The target is gentisate 1,2-dioxygenase from Pseudomonadota.

Target sequence, possibly a single domain of the enzyme: MQLLPKGFASRVARTTDSTIYHVVEGSGQVTIGNETFHFTAKDIFVVPTWHGVSFQTTEDTVLFSFSDKPVQEALGLFREARY

Starting nanobody, numbered sequentially along the chain rather than by an antibody scheme: QVQLQESGGGLVMTGGSLRLSCAVSGRTSSNIAMAWFRQAPGKEREFVSGMNWDTGGTYSADSVKDRFTISRDKTKNTVYLQMNSLKPEDTAVYYCAAAVYDEYVYFGYDGDYDYWGQGTQVTVSS

Predicted starting complex, target first:
């Protein structure tokens, strides 16, 4: 679970896992690959493997996320890049 | 290495509009936030509006979000602030600022900004 304060912008990063995000509360924008999507409370979105992701908030935002990262780490497959 | 030069300030009547420009030179990296701050005489500098240069995402202070719009033109390396429905309380020196950040930036925190322009005066008369 992540808390992102309002007026926050993250660096672009990508990883080999796939991650499902659930917006518990808040609003903002997520950029996945070359596309930017607006999110608000109760939205669910998926960041596919090796797609760049960055977040920007307009309200205090609470995210819950789930990924296959633990499985990939156990198999020695996890990789990441930051931009 | 980043240099910022504001322009477009001046005198305008209440209810009028003005567009500020900030020419950016010397840029070399990604993860740049651009912002406008303002400082009225005798007051602390306050955040007005900011944007992520790469994604185009914006964030504005509540007091101006209905009236001011930040934008950029990547081909001209320029950031703009369109100010509409101006009020006397908008009178201030407006500063363009840039942050080159590693992991995160708070748009409204002036301590995150490493590069500042000289400022341009905006005066709103009644």

All structures and binding outcomes described here are computational predictions, not experimental measurements.

The first candidate carries Y106L + F107L + G108Q in CDR3, and its predicted effect is to reduce binding relative to the starting nanobody, which serves as the baseline. Two aromatic side chains become leucines and a flexible glycine becomes glutamine. Neither binder is placed on the target with confidence, so no particular contact can explain the decline.

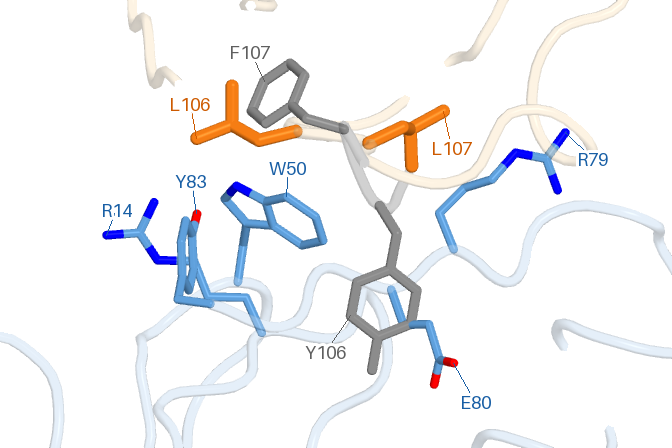
F107L and Y106L near target R14, W50 and Y83, with the old binder overlaid on the new pose (old side chains gray, new ones orange, target residues blue). Here and below, any dashes link polar atoms that lie close in one sampled model; the description keeps to bonds found in a majority of the models.

Candidate S30R + N52Y + Y113F is predicted to behave as a weaker binder than the baseline. It enlarges small polar residues in CDR1 and CDR2 and removes a hydroxyl from CDR3. Its position on the target remains uncertain, and the three effects cannot be separated.

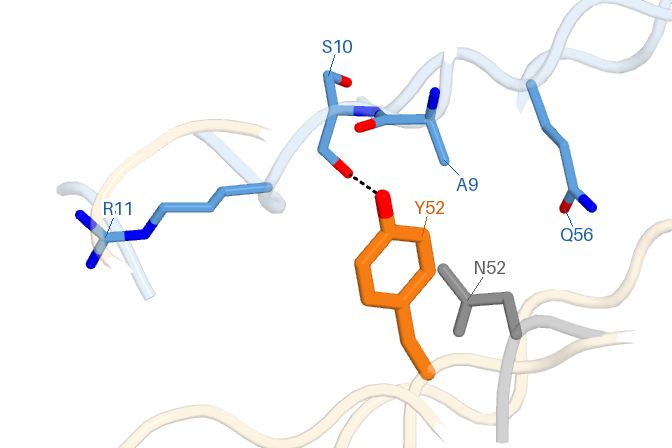
N52Y with target A9, S10, R11 and Q56.

In silico, the affinity of Y101W + D102S + F107L is on par with the baseline. A larger ring, the loss of a negative charge and an aromatic-to-aliphatic exchange leave CDR3 still without a defined docking site. The starting sequence is kept.

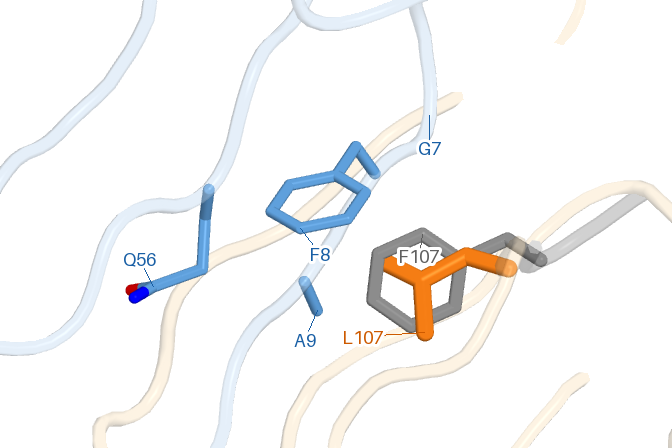
F107L with target G7, F8, A9 and Q56.

Introduced into the baseline, G57D + D102N + F107W impairs predicted binding. These mutations add an acid to CDR2, remove one from CDR3 and enlarge the ring at binder position 107. Again there is no reliable interface from which to read a cause.

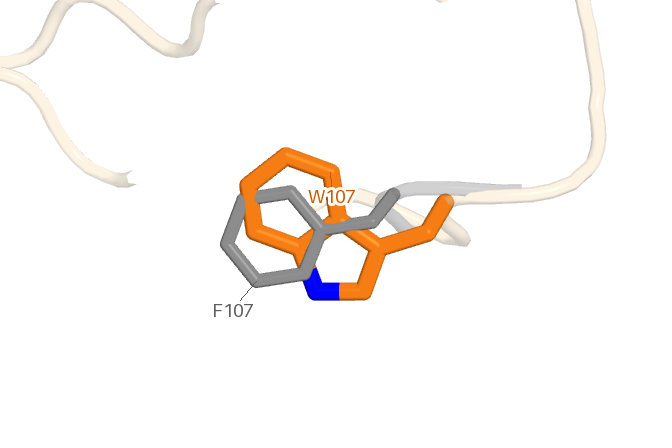
F107W, with the old binder overlaid on the new pose and no target residue near enough to draw.

The predicted effect of T55P + Y59M + Y104F is to weaken binding. CDR2 gains a rigid proline and loses an aromatic ring, while CDR3 loses a hydroxyl. The binding mode stays unresolved, and the baseline stands.

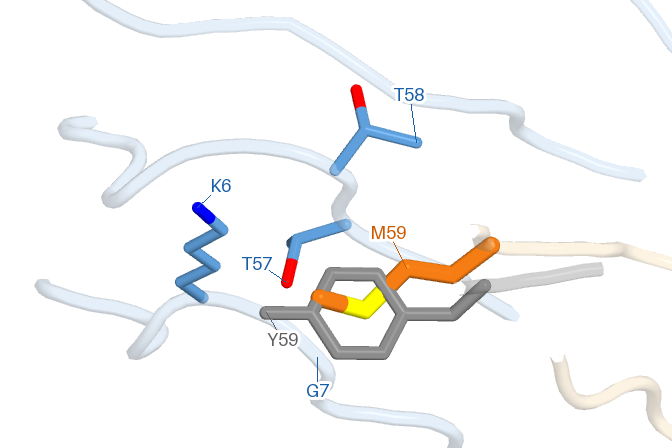
Y59M with target K6, G7, T57 and T58.

Candidate S30L + N52S + V105F behaves in the model as a poorer binder than the baseline. It adds hydrophobic bulk to CDR1 and CDR3 and shortens a CDR2 side chain, without producing a dependable pose that would explain the result.

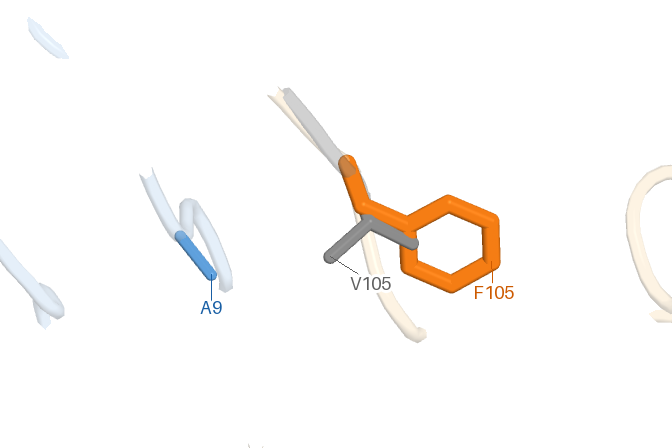
V105F with target A9.

With N52Y + Y101F + E103D, computed affinity improves, and this candidate becomes the baseline. A defined interface now appears. In CDR2, Y52 rests against target A9, R11, V12 and Q56 and forms a hydrogen bond to the backbone of V12. In CDR3, F101 lies against target R11, while D103 pairs its backbone with that of R11 and forms a salt bridge with target R82.

The chemistry is complementary: aromatic rings can cover the long arginine side chain, and a carboxylate answers the nearby positive charge. No one mutation can take the credit, however, and N52Y has already appeared in a candidate that fared worse.

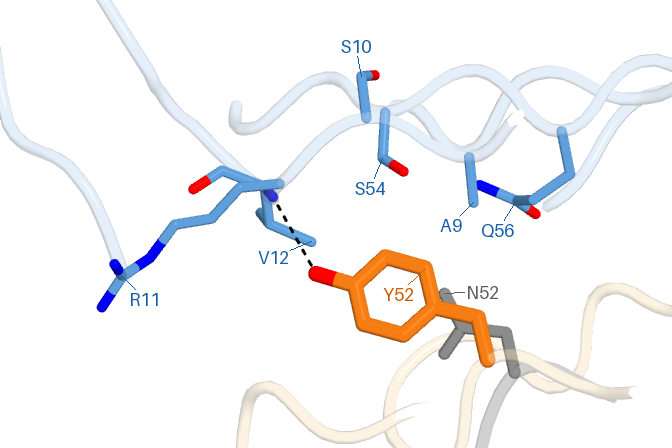
N52Y with target A9, S10, R11, V12, S54 and Q56.

Applied to this baseline, S30R + V105I + Y106L lowers predicted binding and is not retained. In CDR3, I105 preserves the backbone hydrogen bond to target A9, and L106 covers target P5 and F8 as the tyrosine did. In CDR1, R30 grazes target Y83, and binder N31 gains a hydrogen bond to the backbone of Y83. Elsewhere, binder F101 loses its contact with target R11, and binder D102 its backbone hydrogen bond to target R82. These indirect losses may outweigh the gains.

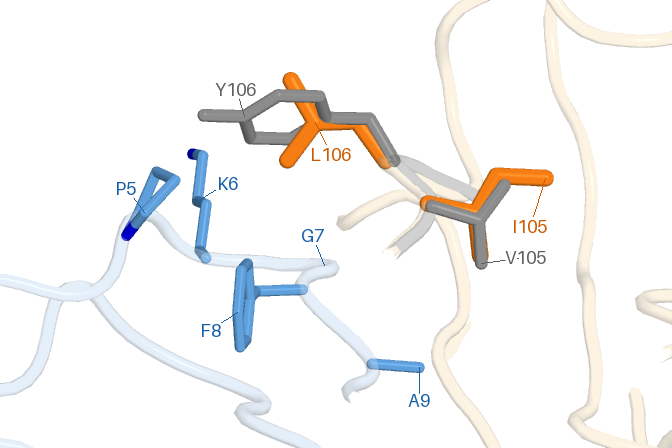
Y106L and V105I with target P5, K6, G7, F8 and A9.

The modelled effect of Y106L + G108Q + G111E is to improve binding, and all three CDR3 mutations are carried forward. L106 again sits on target P5 and F8, suggesting that this nonpolar patch accepts an aliphatic side chain as well as a ring. Q108 reaches the backbone of target K6 with a hydrogen bond that the glycine did not make. Position 111 makes no lasting contact before or after, and binder D102 gives up a backbone hydrogen bond to target R11. The new glutamine bond is a plausible source of the gain, although it is not tested alone.

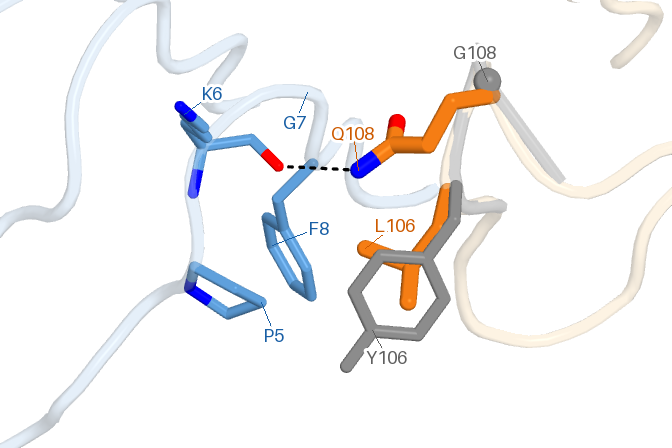
Y106L and G108Q with target P5, K6, G7 and F8.

Candidate S29P + S30R + V105I is predicted to be an improved binder and replaces the baseline. R30 now lies against target Y83, where the short serine made no consistent contact. I105 keeps the backbone bond to target A9, and binder Y52 picks up contact with target R11 again. P29 does not engage the target but may stiffen CDR1. Since S30R and V105I both belonged to an earlier rejected candidate, their value appears to depend on the surrounding sequence.

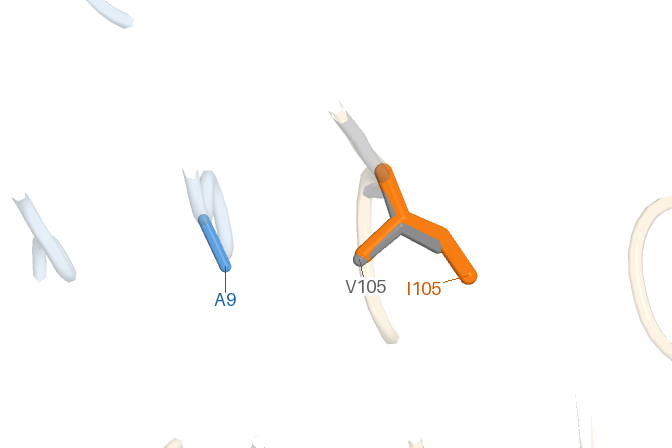
V105I with target A9.

In silico, the affinity of Y59I + D103E + F107N falls far below the baseline, and the pose is no longer reliable. Each replaced residue had a role. Binder Y59 lay across target K6, G7 and T58, D103 engaged target R11 and R82, and F107 covered target G7 and A9 while pairing with the G7 backbone. Small target residues leave room for a flat ring to approach the main chain, a fit that isoleucine and asparagine probably reproduce poorly. Glutamate keeps the charge but may misplace it.

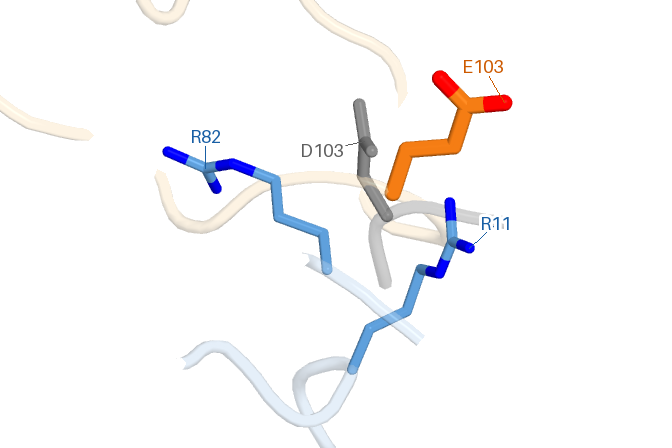
D103E with target R11 and R82.

Introduced into the baseline, N31E + Y59T + F101T severely impairs predicted binding and leaves the docking uncertain. Binder N31 and F101 both flanked target R11, and Y59 covered target K6, G7 and T58. An acid near an arginine might seem favorable, but any such benefit is not enough here, perhaps because two threonines cannot replace the surface of two aromatic rings.

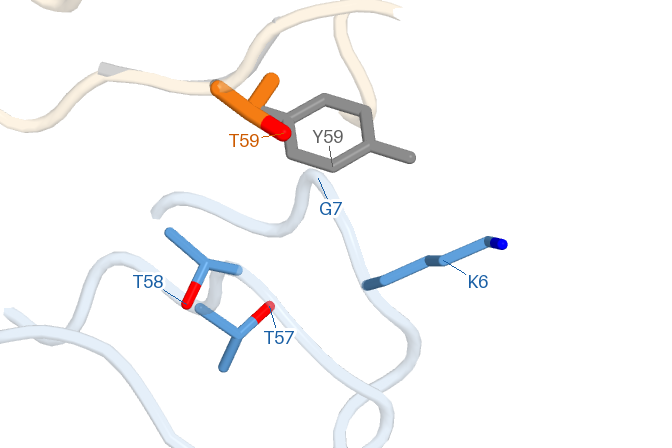
Y59T, overlaid on the earlier pose, with target K6, G7, T57 and T58.

The predicted effect of Y52F + Y104Q + I105S is a large reduction in binding. The nanobody also docks differently. Residue 52 leaves target R11, V12 and Q56 for target L3, L4, P5, D60 and V62. Binder Y104 rested on target F8, whereas Q104 forms a hydrogen bond with target R11. S105 now touches target F8, and its backbone partner shifts from target A9 to R11. The hydroxyl of Y52 and the bulk at 104 and 105 may together hold the loops in register.

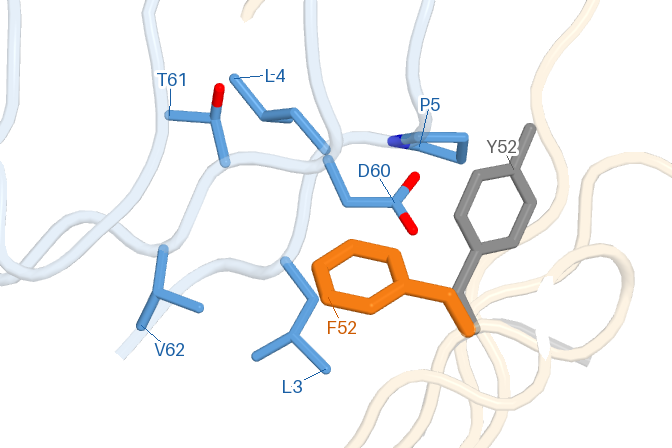
Y52F with target L3, L4, P5, D60 and V62, the old binder overlaid on the new pose.

Candidate F101Y + I105F + Q108D behaves in the model as a much weaker binder, with no trustworthy placement. It restores a hydroxyl to the ring beside target R11, puts a bulky ring where the binder backbone pairs with target A9, and replaces the glutamine that bonded to the target K6 backbone. Aspartate is shorter and cannot donate a hydrogen bond, so either the loss of that link or crowding at 105 could contribute.

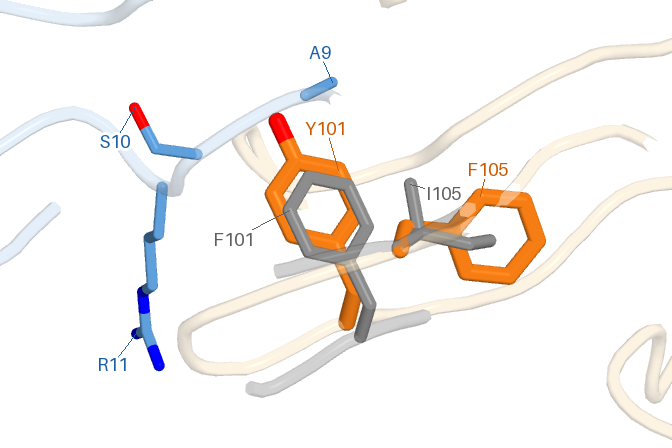
I105F and F101Y, overlaid on the earlier pose, with target A9, S10 and R11.

With Y52R + G57D + F107T, computed affinity declines sharply and the pose becomes indeterminate. Arginine at binder position 52 would bring a positive charge next to target R11 in place of a well-seated ring. Binder G57 only brushed target Q29 and Q56, but may leave little room for a side chain. Threonine at 107 offers much less surface to target G7 and A9. Any of these could account for the decline.

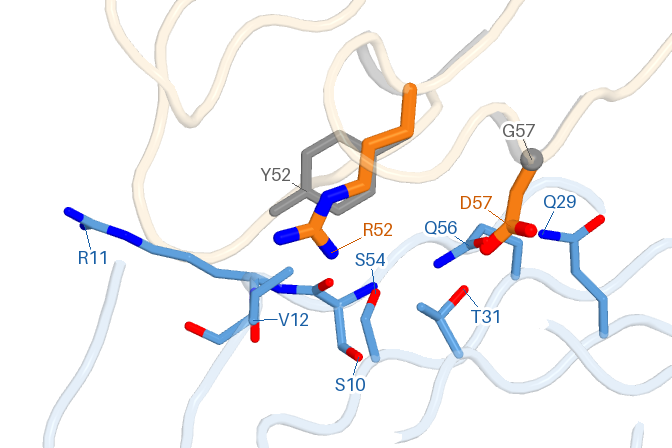
Y52R and G57D, overlaid on the earlier pose, with target R11, V12, Q29 and Q56.

Applied to the baseline, N31K + Y59R + I105F greatly weakens predicted binding, again without a settled pose. Binder N31 adjoined target R11 and Y59 adjoined target K6, so both new positive charges risk repulsion. Phenylalanine at 105, opposite target A9, has now appeared in three unfavorable candidates, though always alongside other mutations.

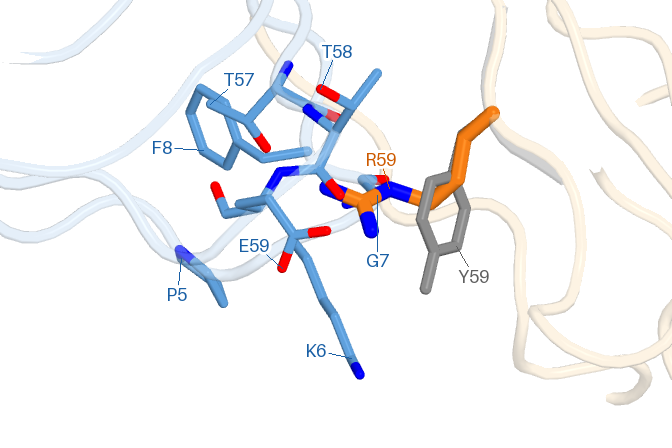
Y59R, overlaid on the earlier pose, with target K6, G7, T58 and E59.

The modelled effect of T28I + M34L + Y109R is to improve binding, making this candidate the baseline. None of these positions, two in CDR1 and one in CDR3, holds a persistent contact with the target before or after mutation. The contacts therefore do not explain the gain, which might arise from loop conformation.

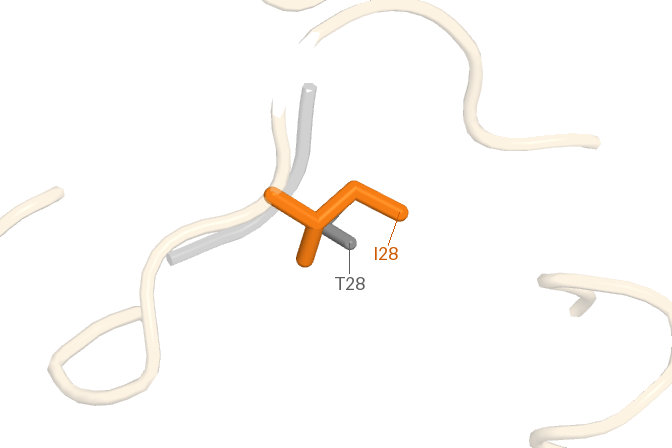
T28I, with no target residue near enough to draw.

Candidate N31T + L106E + F107P is predicted to be a severely compromised binder, and its placement is unreliable. Threonine replaces the asparagine beside target R11, and glutamate puts a charge where leucine covered the nonpolar target P5 and F8. Proline removes both the ring lying over target G7 and A9 and the amide hydrogen at 107, which probably disrupts backbone pairing with G7. The baseline is unchanged.

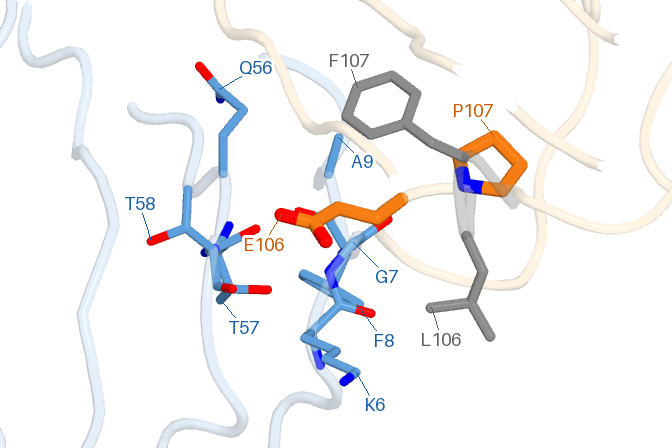
L106E and F107P, overlaid on the earlier pose, with target K6, G7, F8 and A9.

The best design overall thus carries T28I + S29P + S30R + M34L + N52Y + Y101F + E103D + V105I + Y106L + G108Q + Y109R + G111E. It is predicted to bind far better than the starting nanobody, through a confidently modelled interface.

Final sequence: QVQLQESGGGLVMTGGSLRLSCAVSGRIPRNIALAWFRQAPGKEREFVSGMYWDTGGTYSADSVKDRFTISRDKTKNTVYLQMNSLKPEDTAVYYCAAAVFDDYILFQRDEDYDYWGQGTQVTVSS

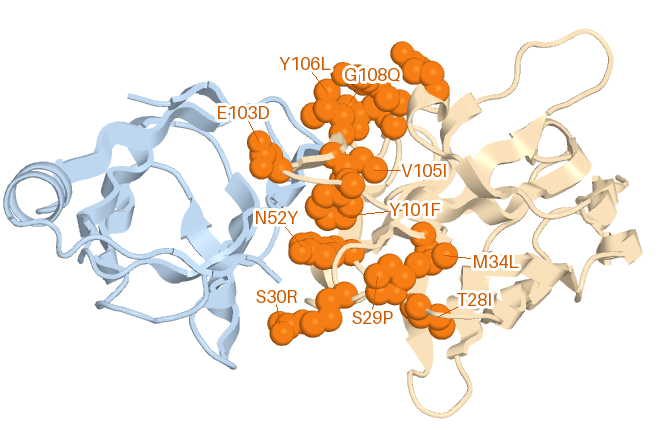
The final complex, with the target in pale blue, the binder in pale orange and side chains that differ from the start as orange spheres.

For this target, the predictions favor a CDR3 that runs along target residues P5 to R11 like an added strand, with binder positions 103, 105 and 107 pairing their backbones with target R11, A9 and G7. Valine or isoleucine fits at 105. The adjoining side chains supply nonpolar cover: Y104 on target F8, leucine or tyrosine at 106 on target P5 and F8, and F107 over target G7 and A9. Q108 adds a hydrogen bond to the target K6 backbone.

The basic residues of the target are met by acids and rings. Binder D102 forms salt bridges with target R11 and R82, D103 with R82, and framework D62 with target K6. Binder N31, Y52 and F101 surround target R11, with Y52 also bonding to the target V12 backbone. Around this core, Y59 covers target K6, G7 and T58, T55 contacts target T31 and bonds to Q56, and R30 rests on target Y83.

The predictions disfavor positive charges beside target K6 and R11, loss of the rings at binder positions 52, 59, 101, 104 and 107, phenylalanine at 105, an acid at 106 and proline within the paired stretch. Because every candidate combines several mutations, these preferences are inferences from groups of changes and remain less certain for any single position.